Nanobody designs against a GNAT family N-acetyltransferase

The target is a GNAT family N-acetyltransferase from Eubacteriales.

Target sequence: MELTTERCLVRNMMMKDADDVYQVLSDERVMTHIEPAFDIERTKNFIQSAGLCEPPLVYSIVWKMTGKVIGHAIFHLFEKNDYEIGWVLHQNYWGMGIANEVTKELIKYARYLGVESCIIECDERQIASQKVAIKNGFAYEDESDNLKRYRLVL

Starting nanobody, numbered sequentially rather than by an antibody scheme: EVQLLESGGGLVQPGGSLRLSCAASGRGVSLYIMAWFRQAPGKERELVSEINRIGSTNYADSVKGRFTISRDNSKNTLYLQMNSLKPEDTAVYYCNALRFFSGGFYQYWGQGTLVTVSS

Computed backbone of the complex, before any changes:
Amino acid sequence: MELTTERCLVRNMMMKDADDVYQVLSDERVMTHIEPAFDIERTKNFIQSAGLCEPPLVYSIVWKMTGKVIGHAIFHLFEKNDYEIGWVLHQNYWGMGIANEVTKELIKYARYLGVESCIIECDERQIASQKVAIKNGFAYEDESDNLKRYRLVL
Amino acid sequence: EVQLLESGGGLVQPGGSLRLSCAASGRGVSLYIMAWFRQAPGKERELVSEINRIGSTNYADSVKGRFTISRDNSKNTLYLQMNSLKPEDTAVYYCNALRFFSGGFYQYWGQGTLVTVSS
Repeated sequence: MELTTERCLVRNMMMKDADDVYQVLSDERVMTHIEPAFDIERTKNFIQSAGLCEPPLVYSIVWKMTGKVIGHAIFHLFEKNDYEIGWVLHQNYWGMGIANEVTKELIKYARYLGVESCIIECDERQIASQKVAIKNGFAYEDESDNLKRYRLVL
Repeated sequence: EVQLLESGGGLVQPGGSLRLSCAASGRGVSLYIMAWFRQAPGKERELVSEINRIGSTNYADSVKGRFTISRDNSKNTLYLQMNSLKPEDTAVYYCNALRFFSGGFYQYWGQGTLVTVSS
């Protein structure tokens, strides 16, 4: 994957991204509704198991202006021909519309691939994720495992 | 709410074999990356092998060719076949399940099963 937005590049993770990814995943505020914050070894394992696997489950979000990795995009098979999409961003990049910008490009890429539906799942406390889903035309579907599920039929 | 329970550990001589199982309950794991980690005394936990949702696998260099990871989603179970065991394989082996979703990921660990490779 190599996708370009106005301000970001979404590309395959590389192990060289480890320090930047660590800055994101070690931040307790970023990880509040996810998991306890990661140390560097846990971060490297994450890159190996989720970013470097084939096909990848997560991708680096690169801030074009600086070339730094500011978070990761989630883009992977959910069921059959449905794909789950999402994002995790460094706290310094919240409130800038980046999540929506990346989400739109992921949806566009899913259409190009012939994906049947996009899925967004989030904890009820993840208001930003819910807003991004609604803004992009996803419809609330159900709740499973304490995650709200939204679907966009392509 | 995935619960993971490992079994199949034990004492084995060098060159021997063991098969570890990890039974998942509470929820199906078909959407999860499943993995085996191990932790030897005095060492940090390390990834041994993983298998993603579509069956793609990865192995630590130290176990390639000797260990085989597999999963049976109909039984909600992860396996690790360990052949040609060496004393350096002695560790507590942990099952791990990782699910990515739009707002992040959830991760679950088992309690571990001890593997001892000794003469």

All structures and binding outcomes here are computed predictions, and none has been measured.

Design 1. Can I order the starting binder, our first incumbent, with p.Ile33Phe, p.Ser102Gly and p.Phe105Asn without worrying about losing binding? Prediction: No, binding likely drops. In the incumbent, Ile33 of CDR1 rests on target Leu57. In CDR3, Ser102 hydrogen-bonds with target Glu84, Ile85, Trp87 and Glu121, and Phe105 lies against target Ile34, Glu35, Phe38 and Phe46. The variant finds no reliable bound position. Losing a hydroxyl and an aromatic ring could both matter, but no swap can be singled out.

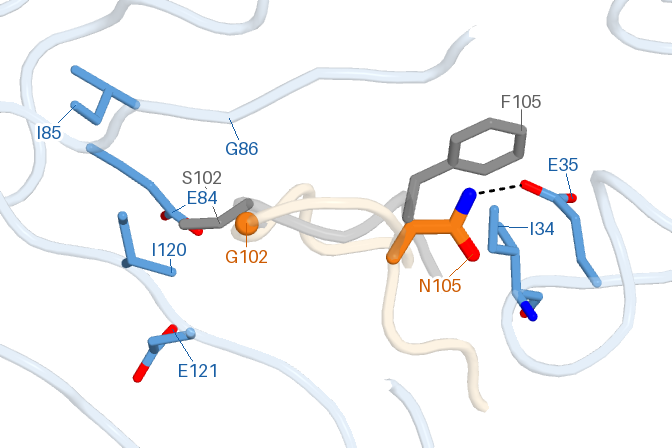
The p.Ser102Gly and p.Phe105Asn swaps, with old side chains gray, new ones orange and target residues, including Ile34, Glu35, Glu84 and Glu121, blue. Here and below, any dashes link polar atoms that lie close in one sampled model; the text goes by what most predictions agree on, which may be fewer bonds.

Design 2. True or false: the variant with p.Glu50Leu, p.Leu98His and p.Ser102Arg binds less tightly than the incumbent. Prediction: True, it binds less tightly. Binder Glu50 in CDR2 and Leu98 in CDR3 only graze target Ser49, while Ser102 fits against target Ile120 and Glu121. Arginine may be too long for that spot, though the variant yields no trustworthy complex and the swaps are not separated.

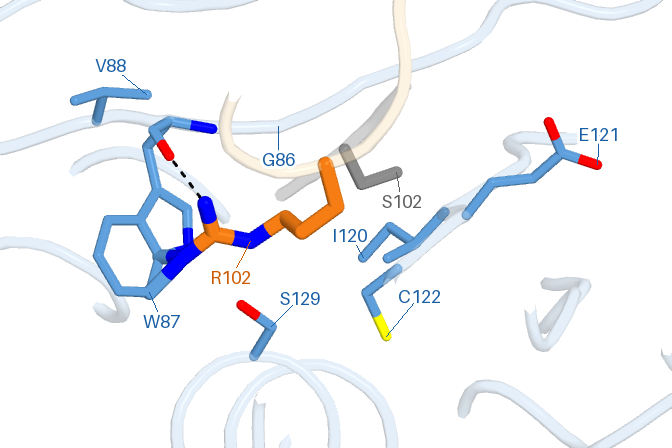
The p.Ser102Arg swap beside target Gly86, Trp87, Ile120 and Glu121.

Design 3. What does p.Phe100Ile do to the strength of the complex? Prediction: It strengthens it greatly. Phe100 in CDR3 occupies a largely hydrophobic patch formed by target Phe46, Ala50, Leu57, Val58 and His76. Isoleucine keeps all of these, reaches target Ile74 and adds a backbone hydrogen bond to His76. Binder Phe37 also gains contact with target Asn45, and binder Phe105 with target Leu25. The smaller, branched side chain probably lets the loop seat better. This design becomes the incumbent.

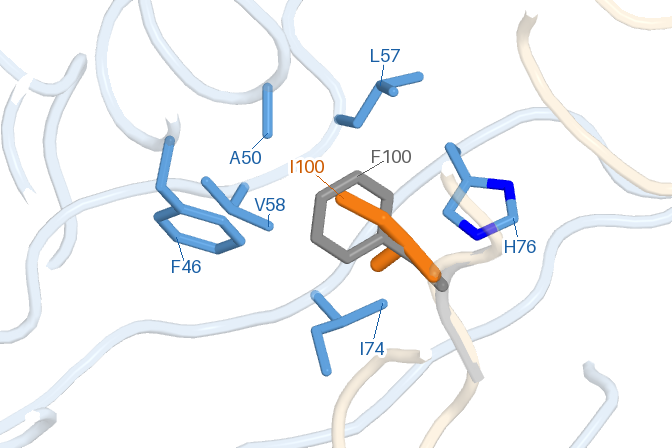
The p.Phe100Ile swap among target Phe46, Ala50, Leu57, Val58, Ile74 and His76.

Design 4. Might the variant with p.Arg27Pro, p.Ile33Arg and p.Phe101His be expected to bind more poorly? Prediction: Yes, poorer binding is expected. Proline at CDR1 position 27 gives up the salt bridge to target Asp145. Binder Arg33 trades packing on target Leu57 for a hydrogen bond to the backbone of target Ser49. His101 in CDR3 still touches target Leu147, but replaces packing on target Glu121 and Cys122 with a hydrogen bond to the Glu121 backbone. The new polar contacts may not repay the lost packing, though each swap's share is unknown.

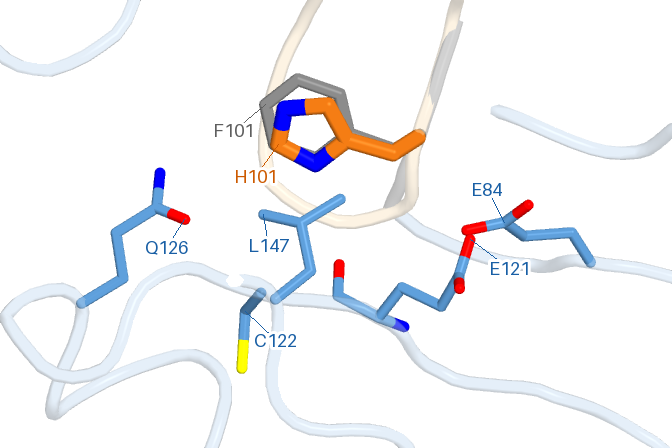
The p.Phe101His swap near target Glu121, Cys122 and Leu147.

Design 5. Is the effect of p.Ile100His on affinity positive, negative, or null? Prediction: Strongly negative. Binder Ile100 nestles among target Phe46, Leu57, Val58 and Ile74, whereas with histidine the model cannot place the binder with any certainty. A flat, polar ring probably suits this greasy site poorly in both shape and chemistry.

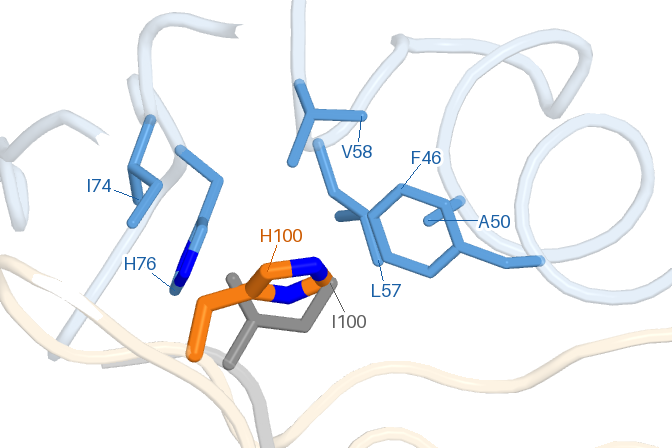
The p.Ile100His swap with target Phe46, Leu57, Val58, Ile74 and His76.

Design 6. Does p.Arg27Lys weaken binding? Prediction: No, it strengthens it. Binder Arg27 lies against target Asp145 and forms a salt bridge with it, while lysine keeps the positive charge but hardly reaches that residue. The contacts do not explain the gain, although they suggest that the bridge is dispensable. This design is the new incumbent.

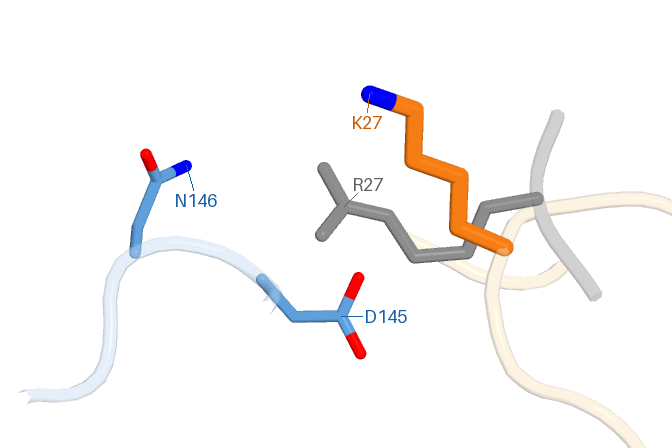
The p.Arg27Lys swap near target Asp145 and Asn146.

Design 7. Can I order p.Phe105Ile without worrying about losing binding? Prediction: No, binding probably falls. Binder Phe105 spans target Leu25, Met31, Ile34, Glu35, Phe38 and Phe46. Isoleucine holds the last four but misses Leu25 and Met31. Among other adjustments, binder Gln107 gains a hydrogen bond to target Arg42 and binder Leu47 loses its packing on target Gln48. The site seems to need the reach of a ring as well as hydrophobicity.

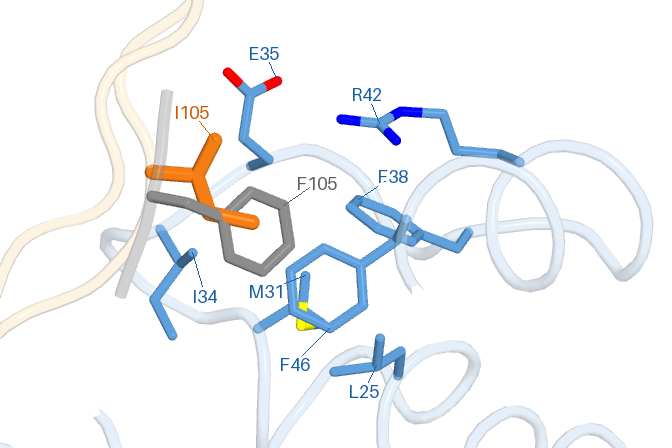
The p.Phe105Ile swap among target Leu25, Met31, Ile34, Phe38 and Phe46.

Design 8. True or false: the variant with p.Leu98Met, p.Phe101Asn and p.Gly104Ser binds less tightly than the incumbent. Prediction: True, and by a wide margin. In the incumbent's CDR3, Leu98 touches target Ser49, Phe101 covers target Glu121 and Leu147, and Gly104 skims target Ile34, Ile74 and Val88. No dependable binding arrangement emerges for the variant. Removing the ring or crowding the glycine position could be responsible, but this design cannot distinguish them.

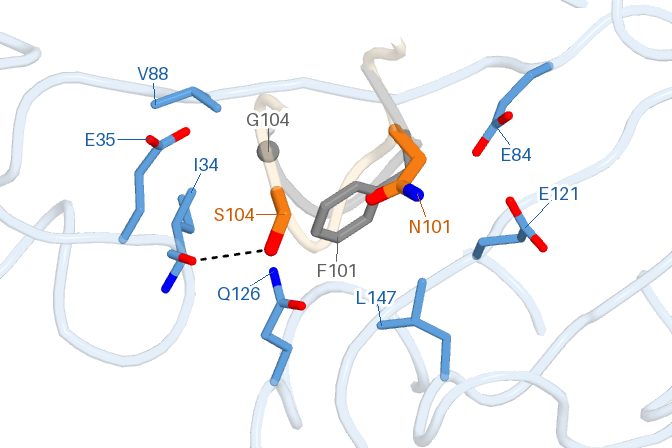
The p.Phe101Asn and p.Gly104Ser swaps with target Ile34, Val88, Glu121 and Leu147.

Design 9. What do p.Asn96Leu, p.Leu98Ile and p.Tyr106Trp together do to the strength of the complex? Prediction: They strengthen it. All three lie in CDR3. Position 96 only brushes target Ser49 before and after, while Ile98 moves its contact from Ser49 to target Phe46. Trp106 presses on target Leu147, which tyrosine scarcely reached, and binder Gln107 gains contact with target Phe38. Extra hydrophobic packing is a plausible cause, but the credit belongs to the set. All three carry forward into the new incumbent.

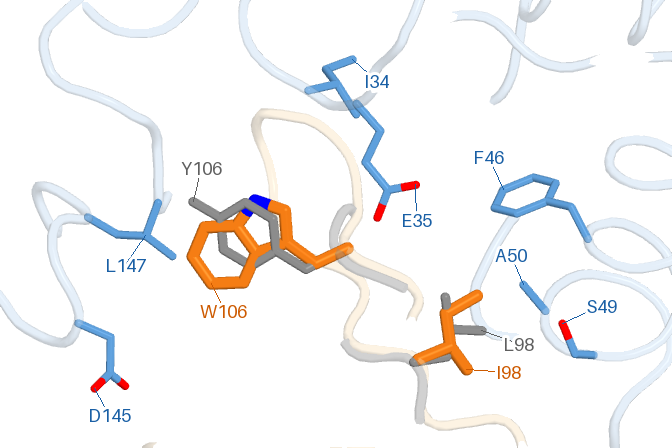
The p.Tyr106Trp and p.Leu98Ile swaps with target Phe46, Ser49 and Leu147.

Design 10. Might the p.Phe105Arg variant be expected to bind more poorly? Prediction: Yes, much more poorly. Arginine forms a salt bridge with target Glu35 and still meets target Phe38 and Phe46, but abandons target Leu25, Met31, Ile34 and His72. It also brings its positive charge close to target Arg42, and binder Ser102 loses its backbone bond with target Trp87. One salt bridge appears a poor exchange for a well-filled hydrophobic site.

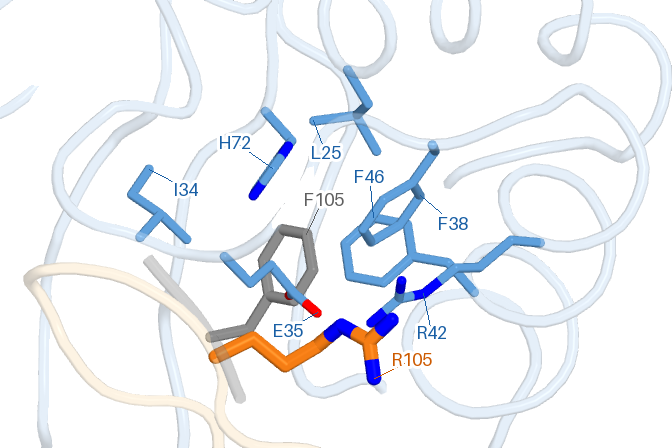
The p.Phe105Arg swap near target Ile34, Glu35, Phe38, Arg42 and Phe46.

Design 11. Is the effect of p.Arg99Glu on affinity positive, negative, or null? Prediction: Negative, and large. Arg99 in CDR3 forms salt bridges with both target Glu121 and Asp145, whereas glutamate makes no lasting contact. New packing elsewhere, such as binder Val29 on Asp145, does not appear to compensate. The acidic pair likely welcomes a positive partner and repels a negative one.

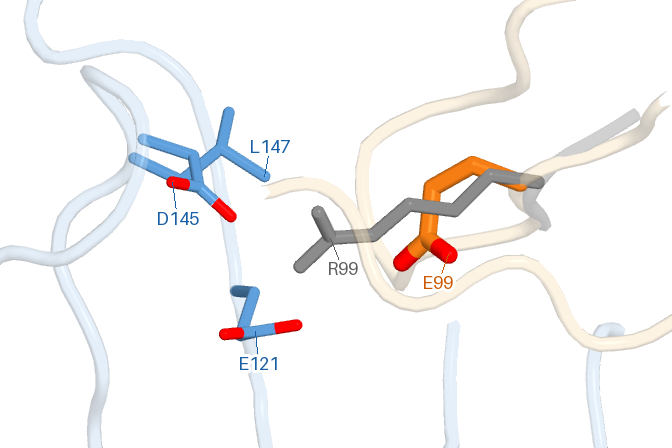
The p.Arg99Glu swap near target Glu121, Asp145 and Leu147.

Design 12. Does p.Gly104Asn weaken binding? Prediction: Yes, severely. Binder Gly104 passes lightly over target Ile34, Ile74 and Val88. Asparagine makes firmer contact with Ile34, but the whole binder shifts. Although CDR3 picks up some new contacts, framework Phe37 and Leu47 lose their hold on target Asn45 and Gln48. The loop may lack room for a side chain here, or need a backbone shape that glycine allows.

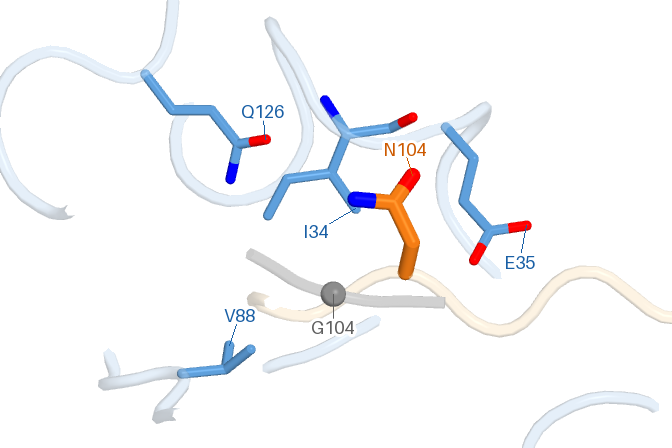
The p.Gly104Asn swap beside target Ile34, Glu35 and Val88.

Design 13. Can I order p.Leu96Tyr, p.Ile100Leu and p.Phe105Arg together without worrying about losing binding? Prediction: No, binding likely drops sharply. Binder Tyr96 gains packing and a hydrogen bond with target Ser49. Leu100 touches target Phe46, Leu57 and Val58 but loses Ala50, Ile74 and His76. Arg105 again exchanges much of its packing for a bridge to target Glu35, and binder Ser102 loses its bonds to target Glu84 and Ile85. Since p.Phe105Arg alone causes a large predicted loss, the other two swaps cannot be judged.

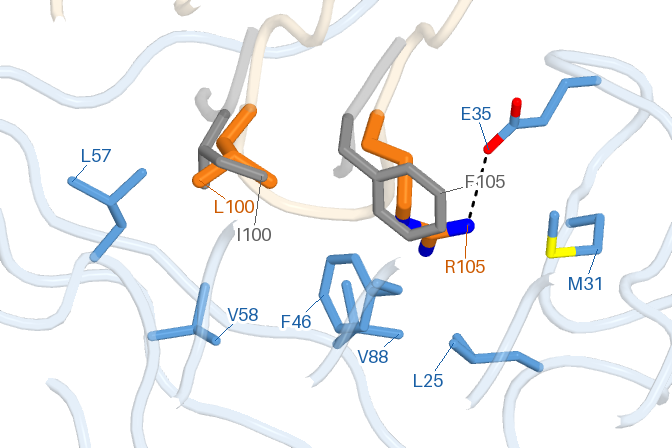
The p.Phe105Arg and p.Ile100Leu swaps with target Glu35, Phe46, Leu57 and Val58.

Design 14. True or false: the p.Ile100Phe variant binds less tightly than the incumbent. Prediction: True, far less tightly. The restored phenylalanine contacts target Phe46, Ala50, Leu57 and Val58, but lacks isoleucine's packing on target Ile74 and His76 and its backbone bond to His76. This mirrors design 3 and suggests that shape matters more here than bulk.

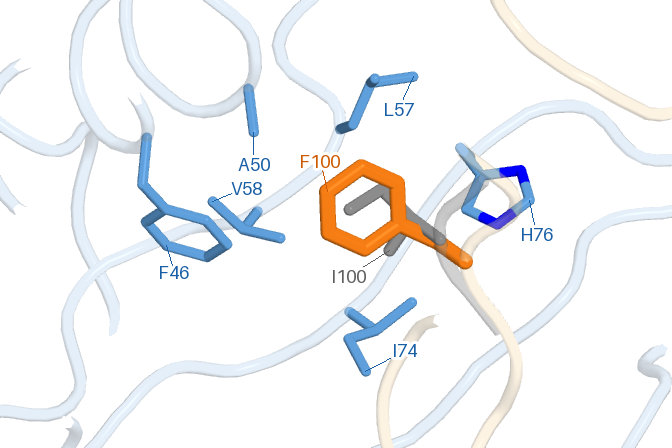
The p.Ile100Phe swap among target Phe46, Ala50, Leu57, Ile74 and His76.

Design 15. What does p.Gly104Ser do to the strength of the complex? Prediction: It weakens it greatly. Binder Gly104 makes only glancing contact with target Ile34, Ile74 and Val88, yet serine leaves no credible docked structure. As with asparagine, a lack of space or backbone freedom is the likely cause. This swap alone could account for the outcome of design 8.

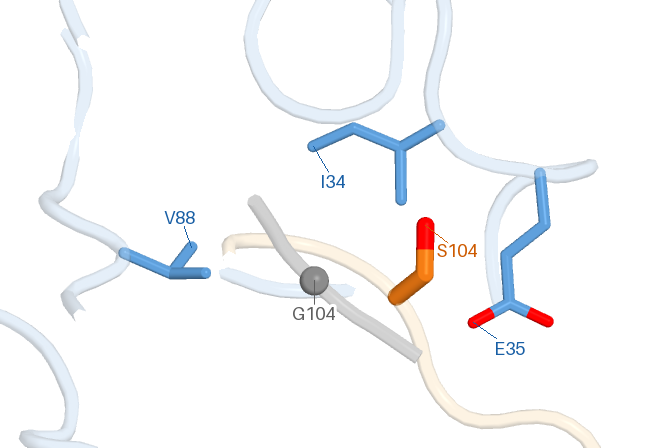
The p.Gly104Ser swap beside target Ile34, Glu35 and Val88.

Design 16. Might the p.Ser102Phe variant be expected to bind more poorly? Prediction: Yes, far poorer binding is expected. Binder Ser102 uses its hydroxyl and backbone to bond with target Glu84, Ile85, Trp87 and Glu121. Phenylalanine loses all these bonds, instead resting on target Gly86, Trp87, Ile120 and Ser129 and making a backbone bond to target Gln126. Framework contacts with target Asn45 and Gln48 also disappear. The site seems to need a residue both small and polar, which would also fit the glycine and arginine variants.

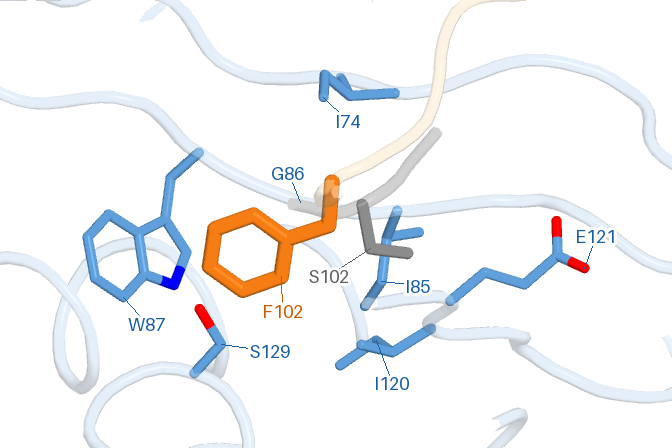
The p.Ser102Phe swap among target Ile85, Gly86, Trp87, Ile120, Glu121 and Ser129.

The best overall is design 9, which carries p.Arg27Lys, p.Asn96Leu, p.Leu98Ile, p.Phe100Ile and p.Tyr106Trp. It is predicted to bind far better than the starting nanobody, and its modelled interface is well defined.

Final sequence: EVQLLESGGGLVQPGGSLRLSCAASGKGVSLYIMAWFRQAPGKERELVSEINRIGSTNYADSVKGRFTISRDNSKNTLYLQMNSLKPEDTAVYYCLAIRIFSGGFWQYWGQGTLVTVSS

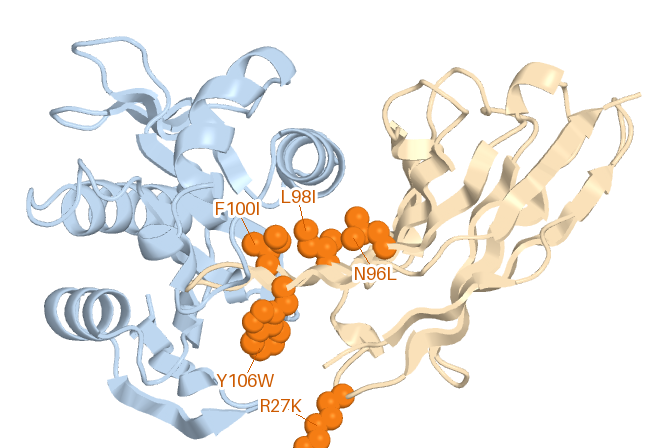
The whole final complex, with the target pale blue, the binder pale orange and side chains that differ from the start as orange spheres.

What does this target want from a binder? The predictions favor an interface carried by CDR3. They prefer a positive charge at binder position 99 facing target Glu121 and Asp145, and isoleucine at 100 against target Leu57, Ile74 and His76. They also favor serine at 102 to bond with the target strands, glycine at 104, and phenylalanine at 105 to cover the patch that includes target Leu25, Met31, Phe38 and Phe46.

Binder Leu96, Ile98 and Trp106 are favored as a group, and Lys27 over arginine for reasons the contacts leave unclear. Phe101 on target Leu147 is sensible to keep, though it is never swapped alone. Framework Phe37, Glu44, Arg45, Leu47 and Trp109 add modelled support along the target helix from Glu41 to Ser49.

The predictions argue against an acid at binder position 99, a ring at 100, bulk at 102, even a small side chain at 104, and a shorter or positively charged residue at 105.